# Nanobody mutations against a Neisseria helix-turn-helix protein

The target was a helix-turn-helix domain-containing protein from Neisseria, possibly a single domain of it.

Target sequence: MSVKNRLNQIKDLKFKTIKDFADAANLSYRTAQNYLSGDREPNLDSLNKICTHLSVNLNWLVSGVGKPFAVETSIPSENVLTVEEQKLLEQFSQLNCDGKAAIFSMLCALIPKSPNCAW

Starting nanobody, numbered sequentially along the chain: QVQLQESGGGLVQAGSSLRLACAATGSTFSIKEMGWYRQAPGKQRGMVAIIFNNGGILYADSVKGRFTISRDNAKNTVYLQMNSLKPEDTATYYCHALLTLEFGTPKIELDYWGQGTQVTVSS

Backbone model:
Amino acid sequence: MSVKNRLNQIKDLKFKTIKDFADAANLSYRTAQNYLSGDREPNLDSLNKICTHLSVNLNWLVSGVGKPFAVETSIPSENVLTVEEQKLLEQFSQLNCDGKAAIFSMLCALIPKSPNCAW
Amino acid sequence: QVQLQESGGGLVQAGSSLRLACAATGSTFSIKEMGWYRQAPGKQRGMVAIIFNNGGILYADSVKGRFTISRDNAKNTVYLQMNSLKPEDTATYYCHALLTLEFGTPKIELDYWGQGTQVTVSS
């Protein structure tokens, strides 16, 4: 399978130009162009840059295995919530600012070591 | 809880077509992407096709030009039209959805998987 093809799919999905892709991946324009054309395969340093800066899954980029994009910069996506936890989050998201503050106040009273209570 | 219900698998001859469907139910959360993965016995689960909320699409190299993913946004349903099927396409096909949960900060992203539907392509 072709790393070139998967890189082009990422570029076309997320960017308008090769320059934008190169800048986001922290690669020179010429380097990015060589990788997208297939004239050169990325070395380990370039693979690290692409995967780190674009949040691309290395195994997918190299072999097509797994999901194309890695964990976002927020909370890990691999956690599976229980039905009760999911319902709690759904109900919480529907609260206005006053309602959310009230729930946090209650949690602070119930959870002695909550860091949110110090703020 | 989000539930993903796959349908449309089966046993077919090489060169035939199948259409898989996956409906996402029970979600009040934003769905960032939906798609299809497949796993043959003794192999790792691999991406087949993904459709993102902005309309962008990815295909595995081995299926590009033969498979088409589409989405009915009103029904939260994705379809995989599989044409010119080959014995190498034999696998369990899993629907996948990536959801975003927002409850202030932080934002949470969760992966949900269907139970899988078997596709078998005989020569």
């Amino acid at each position: 399978m072709s790393v070139k093809n998967r890189l082009n799919q990422i570029k076309d999905l997320k960017f308008k130009t090769i320059k934008d892709f190169a800048d986001a991946a922290n690669l020179s324009y010429r380097t990015a162009q060589n990788y997208l054309s297939g004239d050169r395969e990325p070395n380990l340093d370039s693979l690290n840059k692409i995967c780190t800066h674009l949040s691309v899954n290395l195994n997918w980029l190299v072999s097509g295995v797994g999901k194309p994009f890695a964990v976002e910069t927020s909370i890990p996506s691999e956690n599976v919530l229980t039905v009760e936890e999911q319902k709690l989050l759904e109900q919480f998201s529907q609260l206005n600012c006053d309602g959310k503050a009230a729930i946090f106040s209650m949690l602070c009273a119930l959870i002695p070591k909550s860091p949110n209570c110090a703020w | 809880q989000v539930q993903l219900q796959e349908s449309g698998g089966g046993l077919v001859q090489a060169g035939s077509s199948l259409r898989l469907a996956c409906a996402a139910t029970g979600s009040t959360f934003s769905i960032k992407e939906m798609g299809w993965y497949r796993q043959a016995p003794g192999k790792q689960r691999g991406m087949v096709a993904i459709i993102f909320n902005n309309g962008g699409i990815l295909y595995a190299d081995s299926v590009k030009g033969r498979f088409t993913i589409s989405r009915d946004n009103a029904k939260n349903t994705v379809y995989l039209q599989m044409n010119s099927l080959k014995p190498e396409d034999t696998a369990t096909y899993y629907c996948h959805a990536l959801l975003t949960l927002e409850f202030g900060t932080p934002k949470i992203e969760l992966d949900y998987w269907g139970q899988g539907t078997q596709v078998t392509v005989s020569s």

All structures and effects described here were computed, not measured.

## Round 1

Mutating Leu58 to Gly in CDR2, with Leu98 to Phe and Asp111 to Gly in CDR3, was predicted to be strongly deleterious. The variant could not be placed reliably on the target. In the baseline, here the starting design, Leu58 had rested against target Gln9, Leu13 and Pro68, and Leu98 had grazed target Lys67. Asp111 had formed a salt bridge with that lysine and hydrogen bonds with target Ser77. The glycines removed both a hydrophobic contact and a charge pair, and either loss could have mattered.

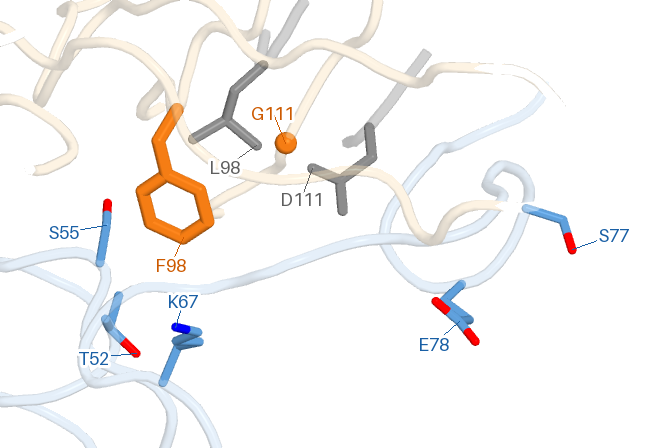
Asp111 to Gly and Leu98 to Phe near target Lys67, Ser77 and Glu78, with old side chains gray, new ones orange and target residues blue. In every panel, a dashed line is a polar contact in that particular model; the text goes by what most predictions agree on, which may be fewer bonds.

## Round 2

Phe52 to Tyr in CDR2, combined with Ile108 to Tyr and Glu109 to Ile in CDR3, was predicted to be neutral. Tyr52 kept the ring's contacts with target Leu13 and Phe69. Position 108 gave up target Ile75 for a marginal contact with target Asn79. Ile109 lay against target Thr73 and removed a negative charge from beside target Glu72, so gains and losses may have cancelled.

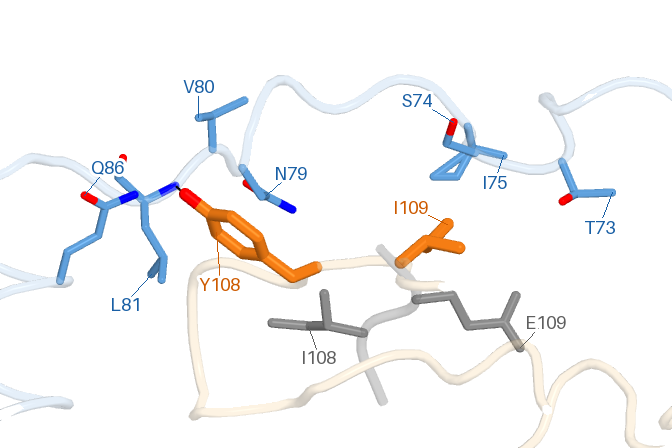
Glu109 to Ile and Ile108 to Tyr, with target Thr73, Ile75 and Asn79.

## Round 3

Tyr59 to Met in CDR2 gave higher predicted affinity and became the baseline. Both residues hydrogen-bonded to target Gln9 through their backbone, so the visible differences lay elsewhere. Binder Asp61 exchanged a salt bridge with target Arg6 for a hydrogen bond to target Asn5, while binder His96 and Asp111 settled against target Lys67. Replacing the ring may have let the surrounding surface seat better.

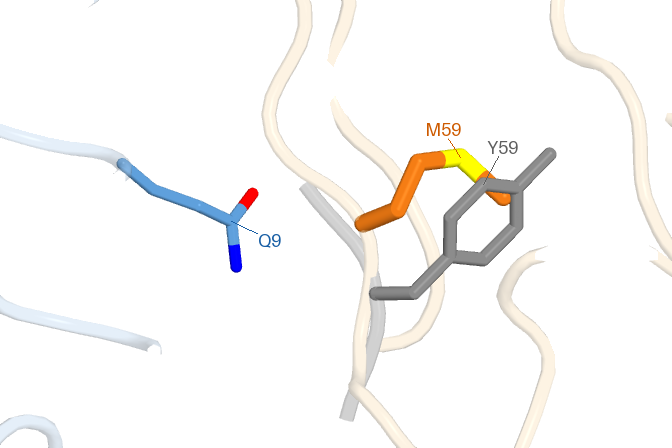
Tyr59 to Met beside target Gln9.

## Round 4

Phe29 to Leu in CDR1, the reversion of Met59 to Tyr, and Glu109 to Leu together ranked lower. Phe29 had covered target Leu89 and Glu90, whereas Leu29 only brushed target Gln94. Leu109 kept target Val71, traded target Glu72 for Thr73, and made a backbone hydrogen bond with target Ile75. Binder Asp61 returned to target Arg6, and binder Arg45 lost its backbone bond to target Gly66. Given round 3, the reversion probably contributed.

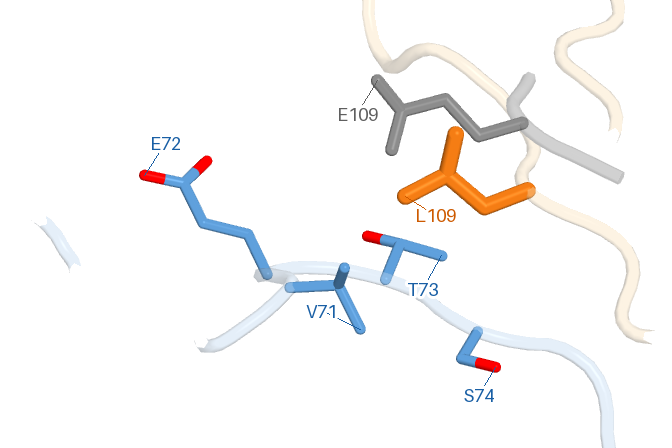
Glu109 to Leu along target Val71, Glu72, Thr73 and Ser74.

## Round 5

Ser27 to Lys in CDR1, with Phe103 to Tyr and Ile108 to Ala in CDR3, left predicted affinity about the same. The binder shifted. Lys27 lost the serine's faint contact with target Glu90, Tyr103 kept target Leu89 but not Phe92, and Ala108 no longer reached target Ile75. Binder Tyr112 gained a contact with target Asn79, which may have compensated, or the lost contacts may have contributed little.

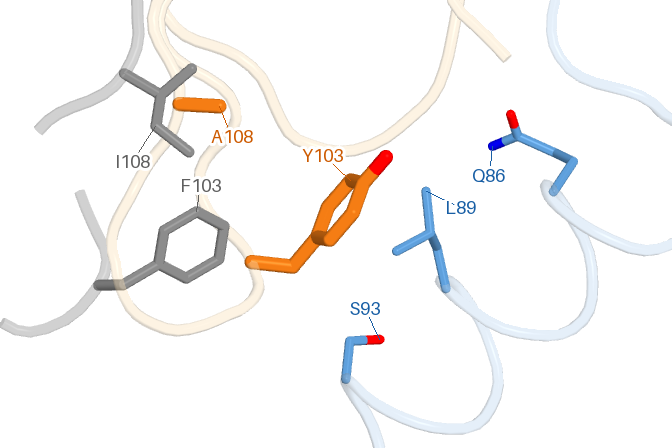
Phe103 to Tyr and Ile108 to Ala, with target Gln86, Leu89 and Ser93 and the old binder overlaid on the new pose.

## Round 6

On its own, Ser27 to Lys was predicted to be neutral. The lysine formed no lasting contact, although the serine had been near the acidic target Glu90. Binder Phe29 again parted from Glu90, and binder Ile108 from target Ile75, suggesting that both contacts were dispensable.

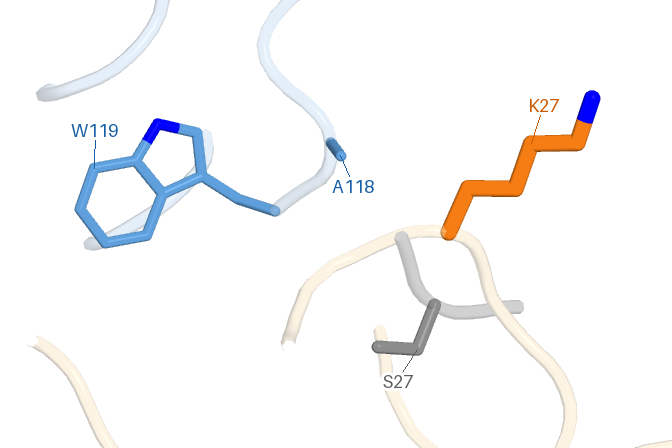
Ser27 to Lys, with target Ala118 and Trp119 and the old binder overlaid on the new pose.

## Round 7

Ile50 to Tyr and Met59 to Thr in CDR2, with Leu110 to Phe in CDR3, were predicted to destabilize the complex. Phe110 extended the leucine's contact with target Leu81 to Ile75 and Leu89, and Thr59 preserved the backbone bond to target Gln9. However, Tyr50 lost the isoleucine's hold on target Pro68, and binder Met47 separated from target Trp60. Loosening this hydrophobic patch may have outweighed both the added CDR3 contacts and new hydrogen bonds elsewhere.

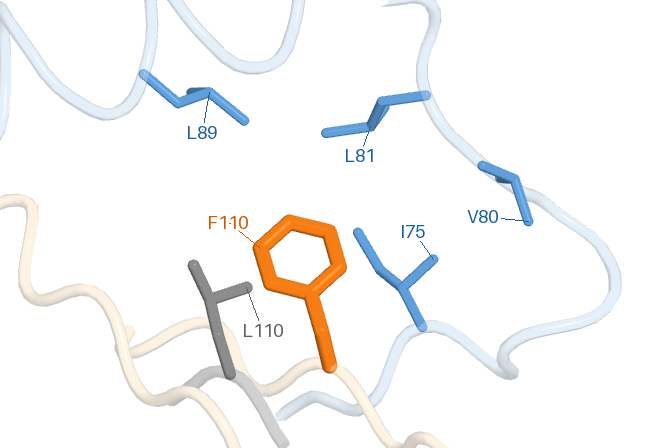
Leu110 to Phe among target Ile75, Val80, Leu81 and Leu89.

## Round 8

With Met59 to Tyr, Pro106 to Gly and Ile108 to Tyr, predicted affinity was lower. In CDR3, Gly106 lost a slight contact with target Ser74, and Tyr108 still lay on target Ile75. As in round 4, binder Asp61 moved from target Asn5 back to Arg6, and binder His96 left target Lys67. This again implicated Tyr59, although glycine could also have made the loop more flexible.

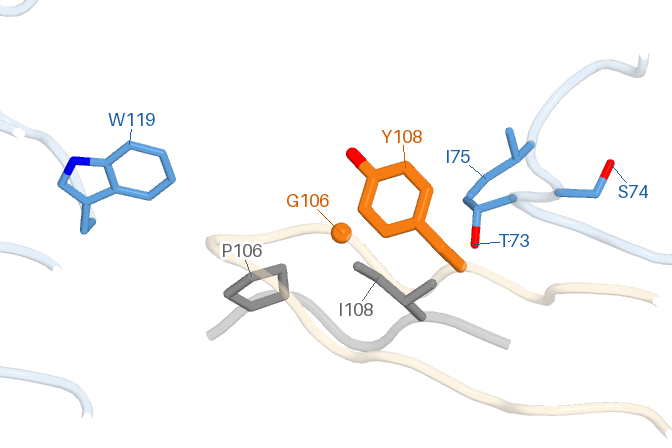
Ile108 to Tyr and Pro106 to Gly near target Thr73, Ser74 and Ile75.

## Round 9

Three CDR3 mutations, Leu101 to Arg, Thr105 to Arg and Glu109 to Tyr, were predicted to stabilize the complex and were carried forward. Arg101 only skimmed target Leu89 and Glu90, where leucine had packed against Leu89. Arg105 came just within reach of target Leu81, and Tyr109 lost the glutamate's contacts with target Val71 and Glu72. The binder moved, bringing its Tyr37 onto target Gly66 and its Ile108 onto target Val80. A more positive loop may have suited the acidic target Glu72 and Glu90, but no single mutation could be credited.

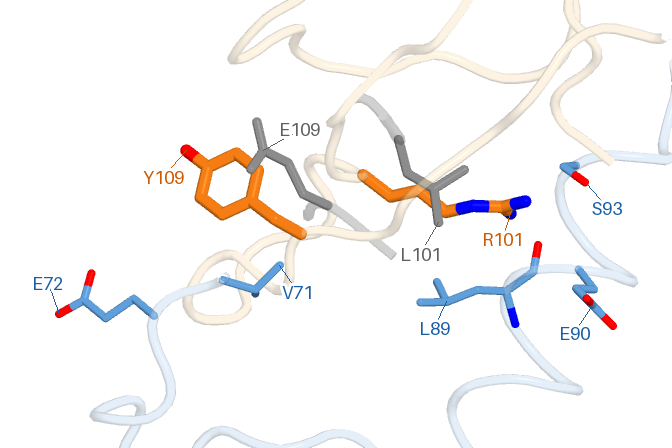
Glu109 to Tyr and Leu101 to Arg, with target Val71, Glu72, Leu89 and Glu90.

## Round 10

Leu58 to Thr ranked far lower, and no dependable binding orientation emerged. The leucine had bridged helical Gln9 and Leu13 and loop residue Pro68 of the target. Threonine, being shorter and more polar, probably could not fill that space. This single mutation also suggested that losing Leu58 could have accounted for round 1.

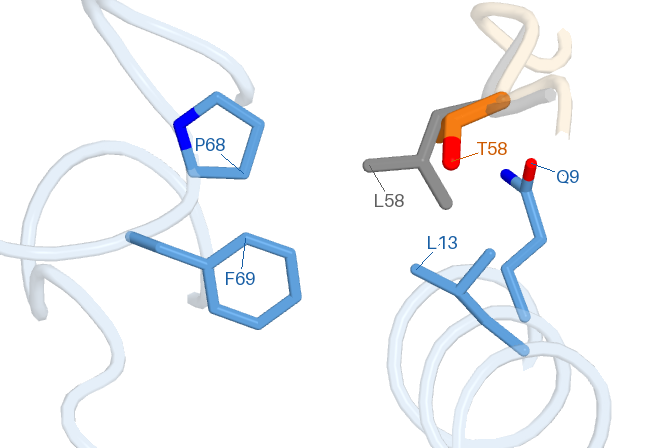
Leu58 to Thr overlaid on the earlier pose, with target Gln9, Leu13, Pro68 and Phe69.

## Round 11

Ser30 to Thr in CDR1, Asn53 to Ser in CDR2 and Tyr109 to Ile in CDR3 were predicted to be beneficial, and formed the new baseline. Positions 30 and 53 made no persistent target contact before or after. In a shifted pose, Ile109 packed against target Val71 and made a backbone hydrogen bond with target Ser74, where tyrosine had made no steady contact. This was the most visible explanation, but it was not isolated, and Ile109 had been part of a neutral combination in round 2.

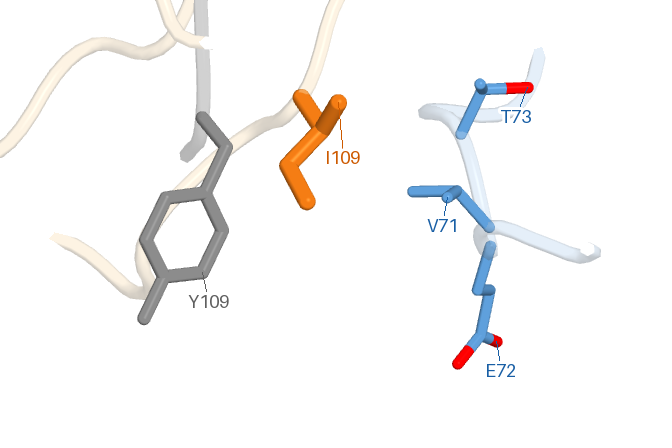
Tyr109 to Ile beside target Val71, Glu72 and Thr73.

## Round 12

Predicted affinity was much lower with Phe52 to Met. Methionine still touched target Leu13 and Phe69, but the binder shifted. Its Tyr37 left target Gly66, and the backbone bonds from binder Met47 to target Gly64 and binder Ile109 to target Ser74 were lost. A flexible chain apparently positioned the binder less well than a flat ring.

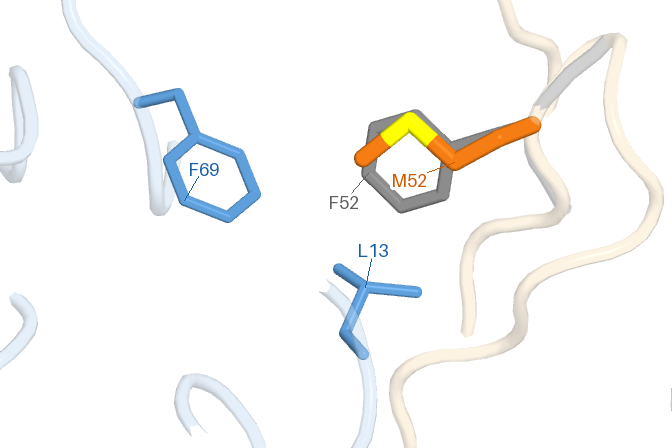
Phe52 to Met at target Leu13 and Phe69, with the old binder overlaid on the new pose.

## Round 13

Leu58 to Asp was predicted to destabilize the complex severely, leaving its arrangement uncertain. In this baseline, the leucine contacted target Trp60 as well as Gln9, Leu13 and Pro68. Burying a carboxylate there would be costly, and like glycine and threonine, aspartate lacked the nonpolar bulk the site appeared to need.

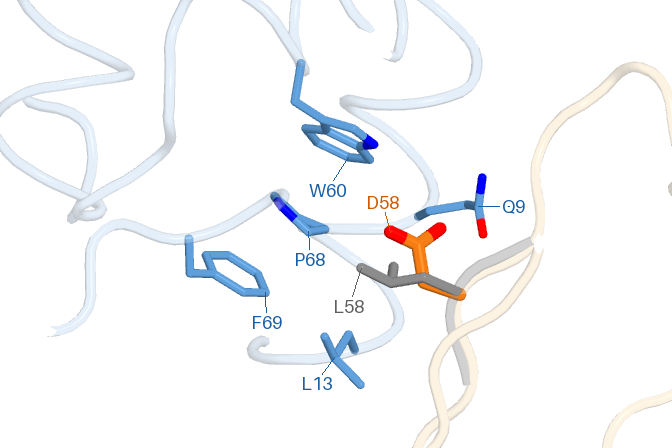
Leu58 to Asp overlaid on the earlier pose, with target Gln9, Leu13, Trp60, Pro68 and Phe69.

## Round 14

Phe52 to Ile was also predicted to be strongly deleterious, with no credible docked structure. Isoleucine is hydrophobic, but its shorter, branched shape probably could not reproduce the ring's fit against target Leu13 and Phe69. Together with rounds 2 and 12, this pointed to a preference for an aromatic residue.

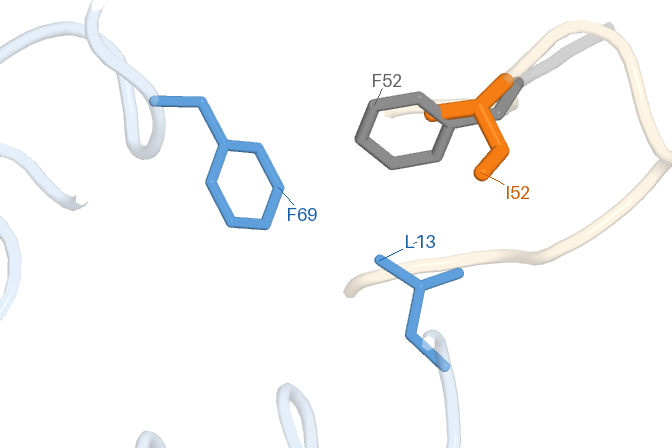
Phe52 to Ile overlaid on the earlier pose, with target Leu13 and Phe69.

## Round 15

The combination of Phe52 to Pro, Phe103 to Ser and Asp111 to Phe ranked far lower and yielded no reliable complex. It removed the ring facing target Leu13 and Phe69, the ring on target Leu89, and the charge paired with target Lys67. Earlier results made position 52 a sufficient explanation, so the cost of the other mutations remained unknown.

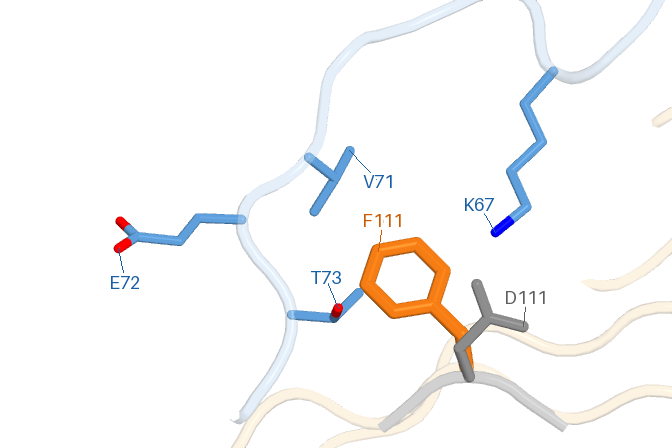
Asp111 to Phe overlaid on the earlier pose, with target Lys67, Val71, Glu72 and Thr73.

## Round 16

Ile50 to Leu, a conservative exchange, gave much lower predicted affinity. Leucine retained the contact with target Pro68, yet the binder moved and lost the same contacts with target Gly64, Gly66 and Ser74 as in round 12. A new hydrogen bond from binder Asn54 to the backbone of target Leu13 did not compensate. The position of the side-chain branch seemed to matter for seating the binder.

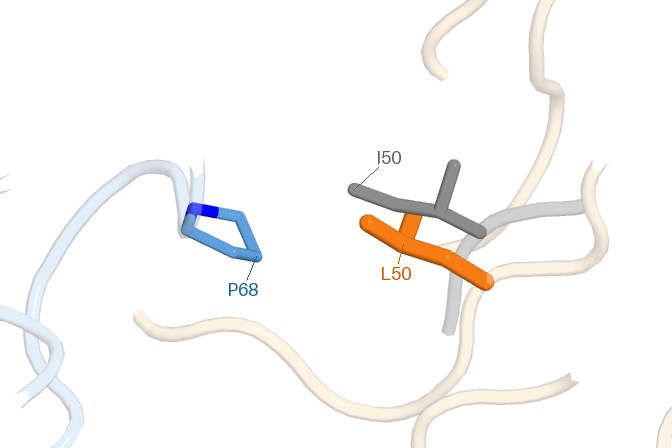
Ile50 to Leu against target Pro68.

## Round 17

Met59 to Ser, Phe103 to Asn and Ile109 to His were jointly predicted to be deleterious. Ser59 kept the backbone bond to target Gln9, but Asn103 lost contact with target Leu89. His109 hydrogen-bonded to target Glu72 at the expense of the contacts with target Val71 and Ser74. The new polar interaction probably did not make up for the lost packing.

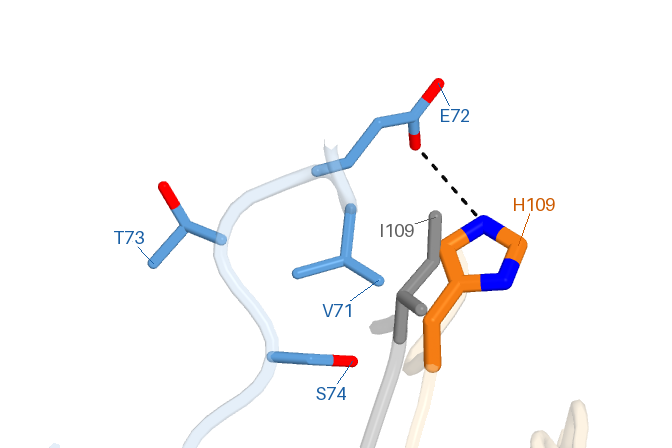
Ile109 to His along target Val71, Glu72, Thr73 and Ser74.

## Round 18

Leu98 to Glu, Arg101 to Lys and Ile108 to Lys, all in CDR3, were predicted to destabilize the complex markedly. Glu98 stayed against target Val71 and gained a salt bridge with target Lys67, while binder His96 lost contact with that lysine. Positions 101 and 108 made at most glancing contacts before and after. A charge beside the nonpolar Val71 may have been unfavorable, but the contacts did not explain the size of the effect.

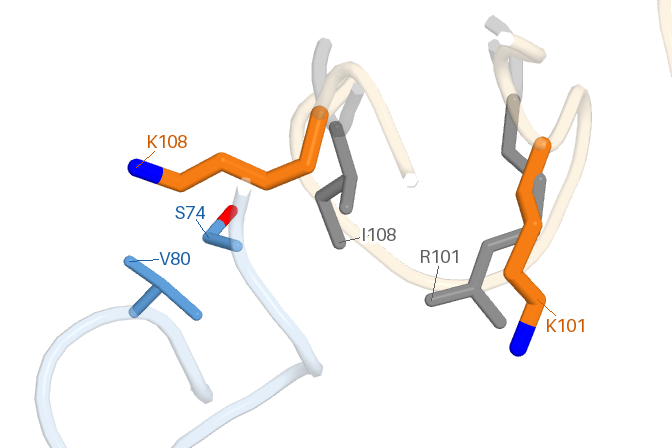
Arg101 to Lys and Ile108 to Lys, with target Ser74 and Val80 and the old binder overlaid on the new pose.

## Final design

The round 11 design was the best overall and ranked far higher than the start, with moderate confidence in its predicted interface. It carried Ser30 to Thr, Asn53 to Ser, Tyr59 to Met, Leu101 to Arg, Thr105 to Arg and Glu109 to Ile.

Final sequence: QVQLQESGGGLVQAGSSLRLACAATGSTFTIKEMGWYRQAPGKQRGMVAIIFSNGGILMADSVKGRFTISRDNAKNTVYLQMNSLKPEDTATYYCHALLTREFGRPKIILDYWGQGTQVTVSS

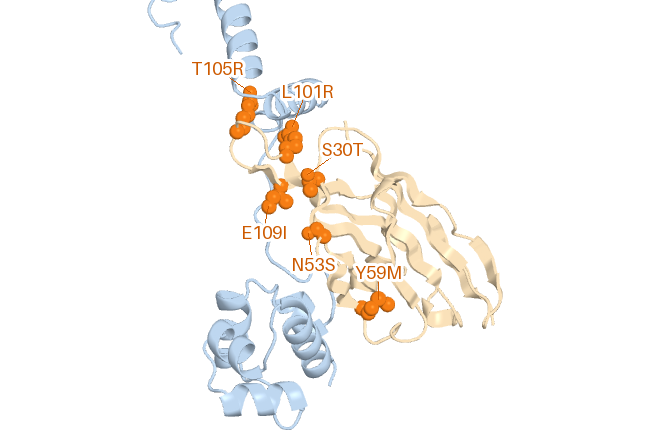
The final complex, with the target pale blue, the binder pale orange and side chains that differ from the start as orange spheres.

## What the predictions favored

The predictions favored a precise hydrophobic fit between CDR2 and target Leu13, Trp60, Pro68 and Phe69. This meant isoleucine at binder position 50, an aromatic ring at 52 and leucine at 58. Methionine was preferred to tyrosine at 59, although that position bonded through its backbone.

Along the target loop from Gly64 to Ser74, the preferred design kept backbone hydrogen bonds from binder Arg45, Met47 and Ile109, nonpolar Leu98 and Ile109 against target Val71, and acidic Asp111 opposite target Lys67. It also kept an aromatic residue at 103 against target Leu89. Evidence for these features was less direct, because none was tested by a single mutation. Binder position 27 appeared tolerant.

The predictions argued against small or polar residues at binder position 58, non-aromatic residues at 52, and even a change of branching at 50. Added salt bridges and hydrogen bonds did not rescue variants that disturbed the existing fit.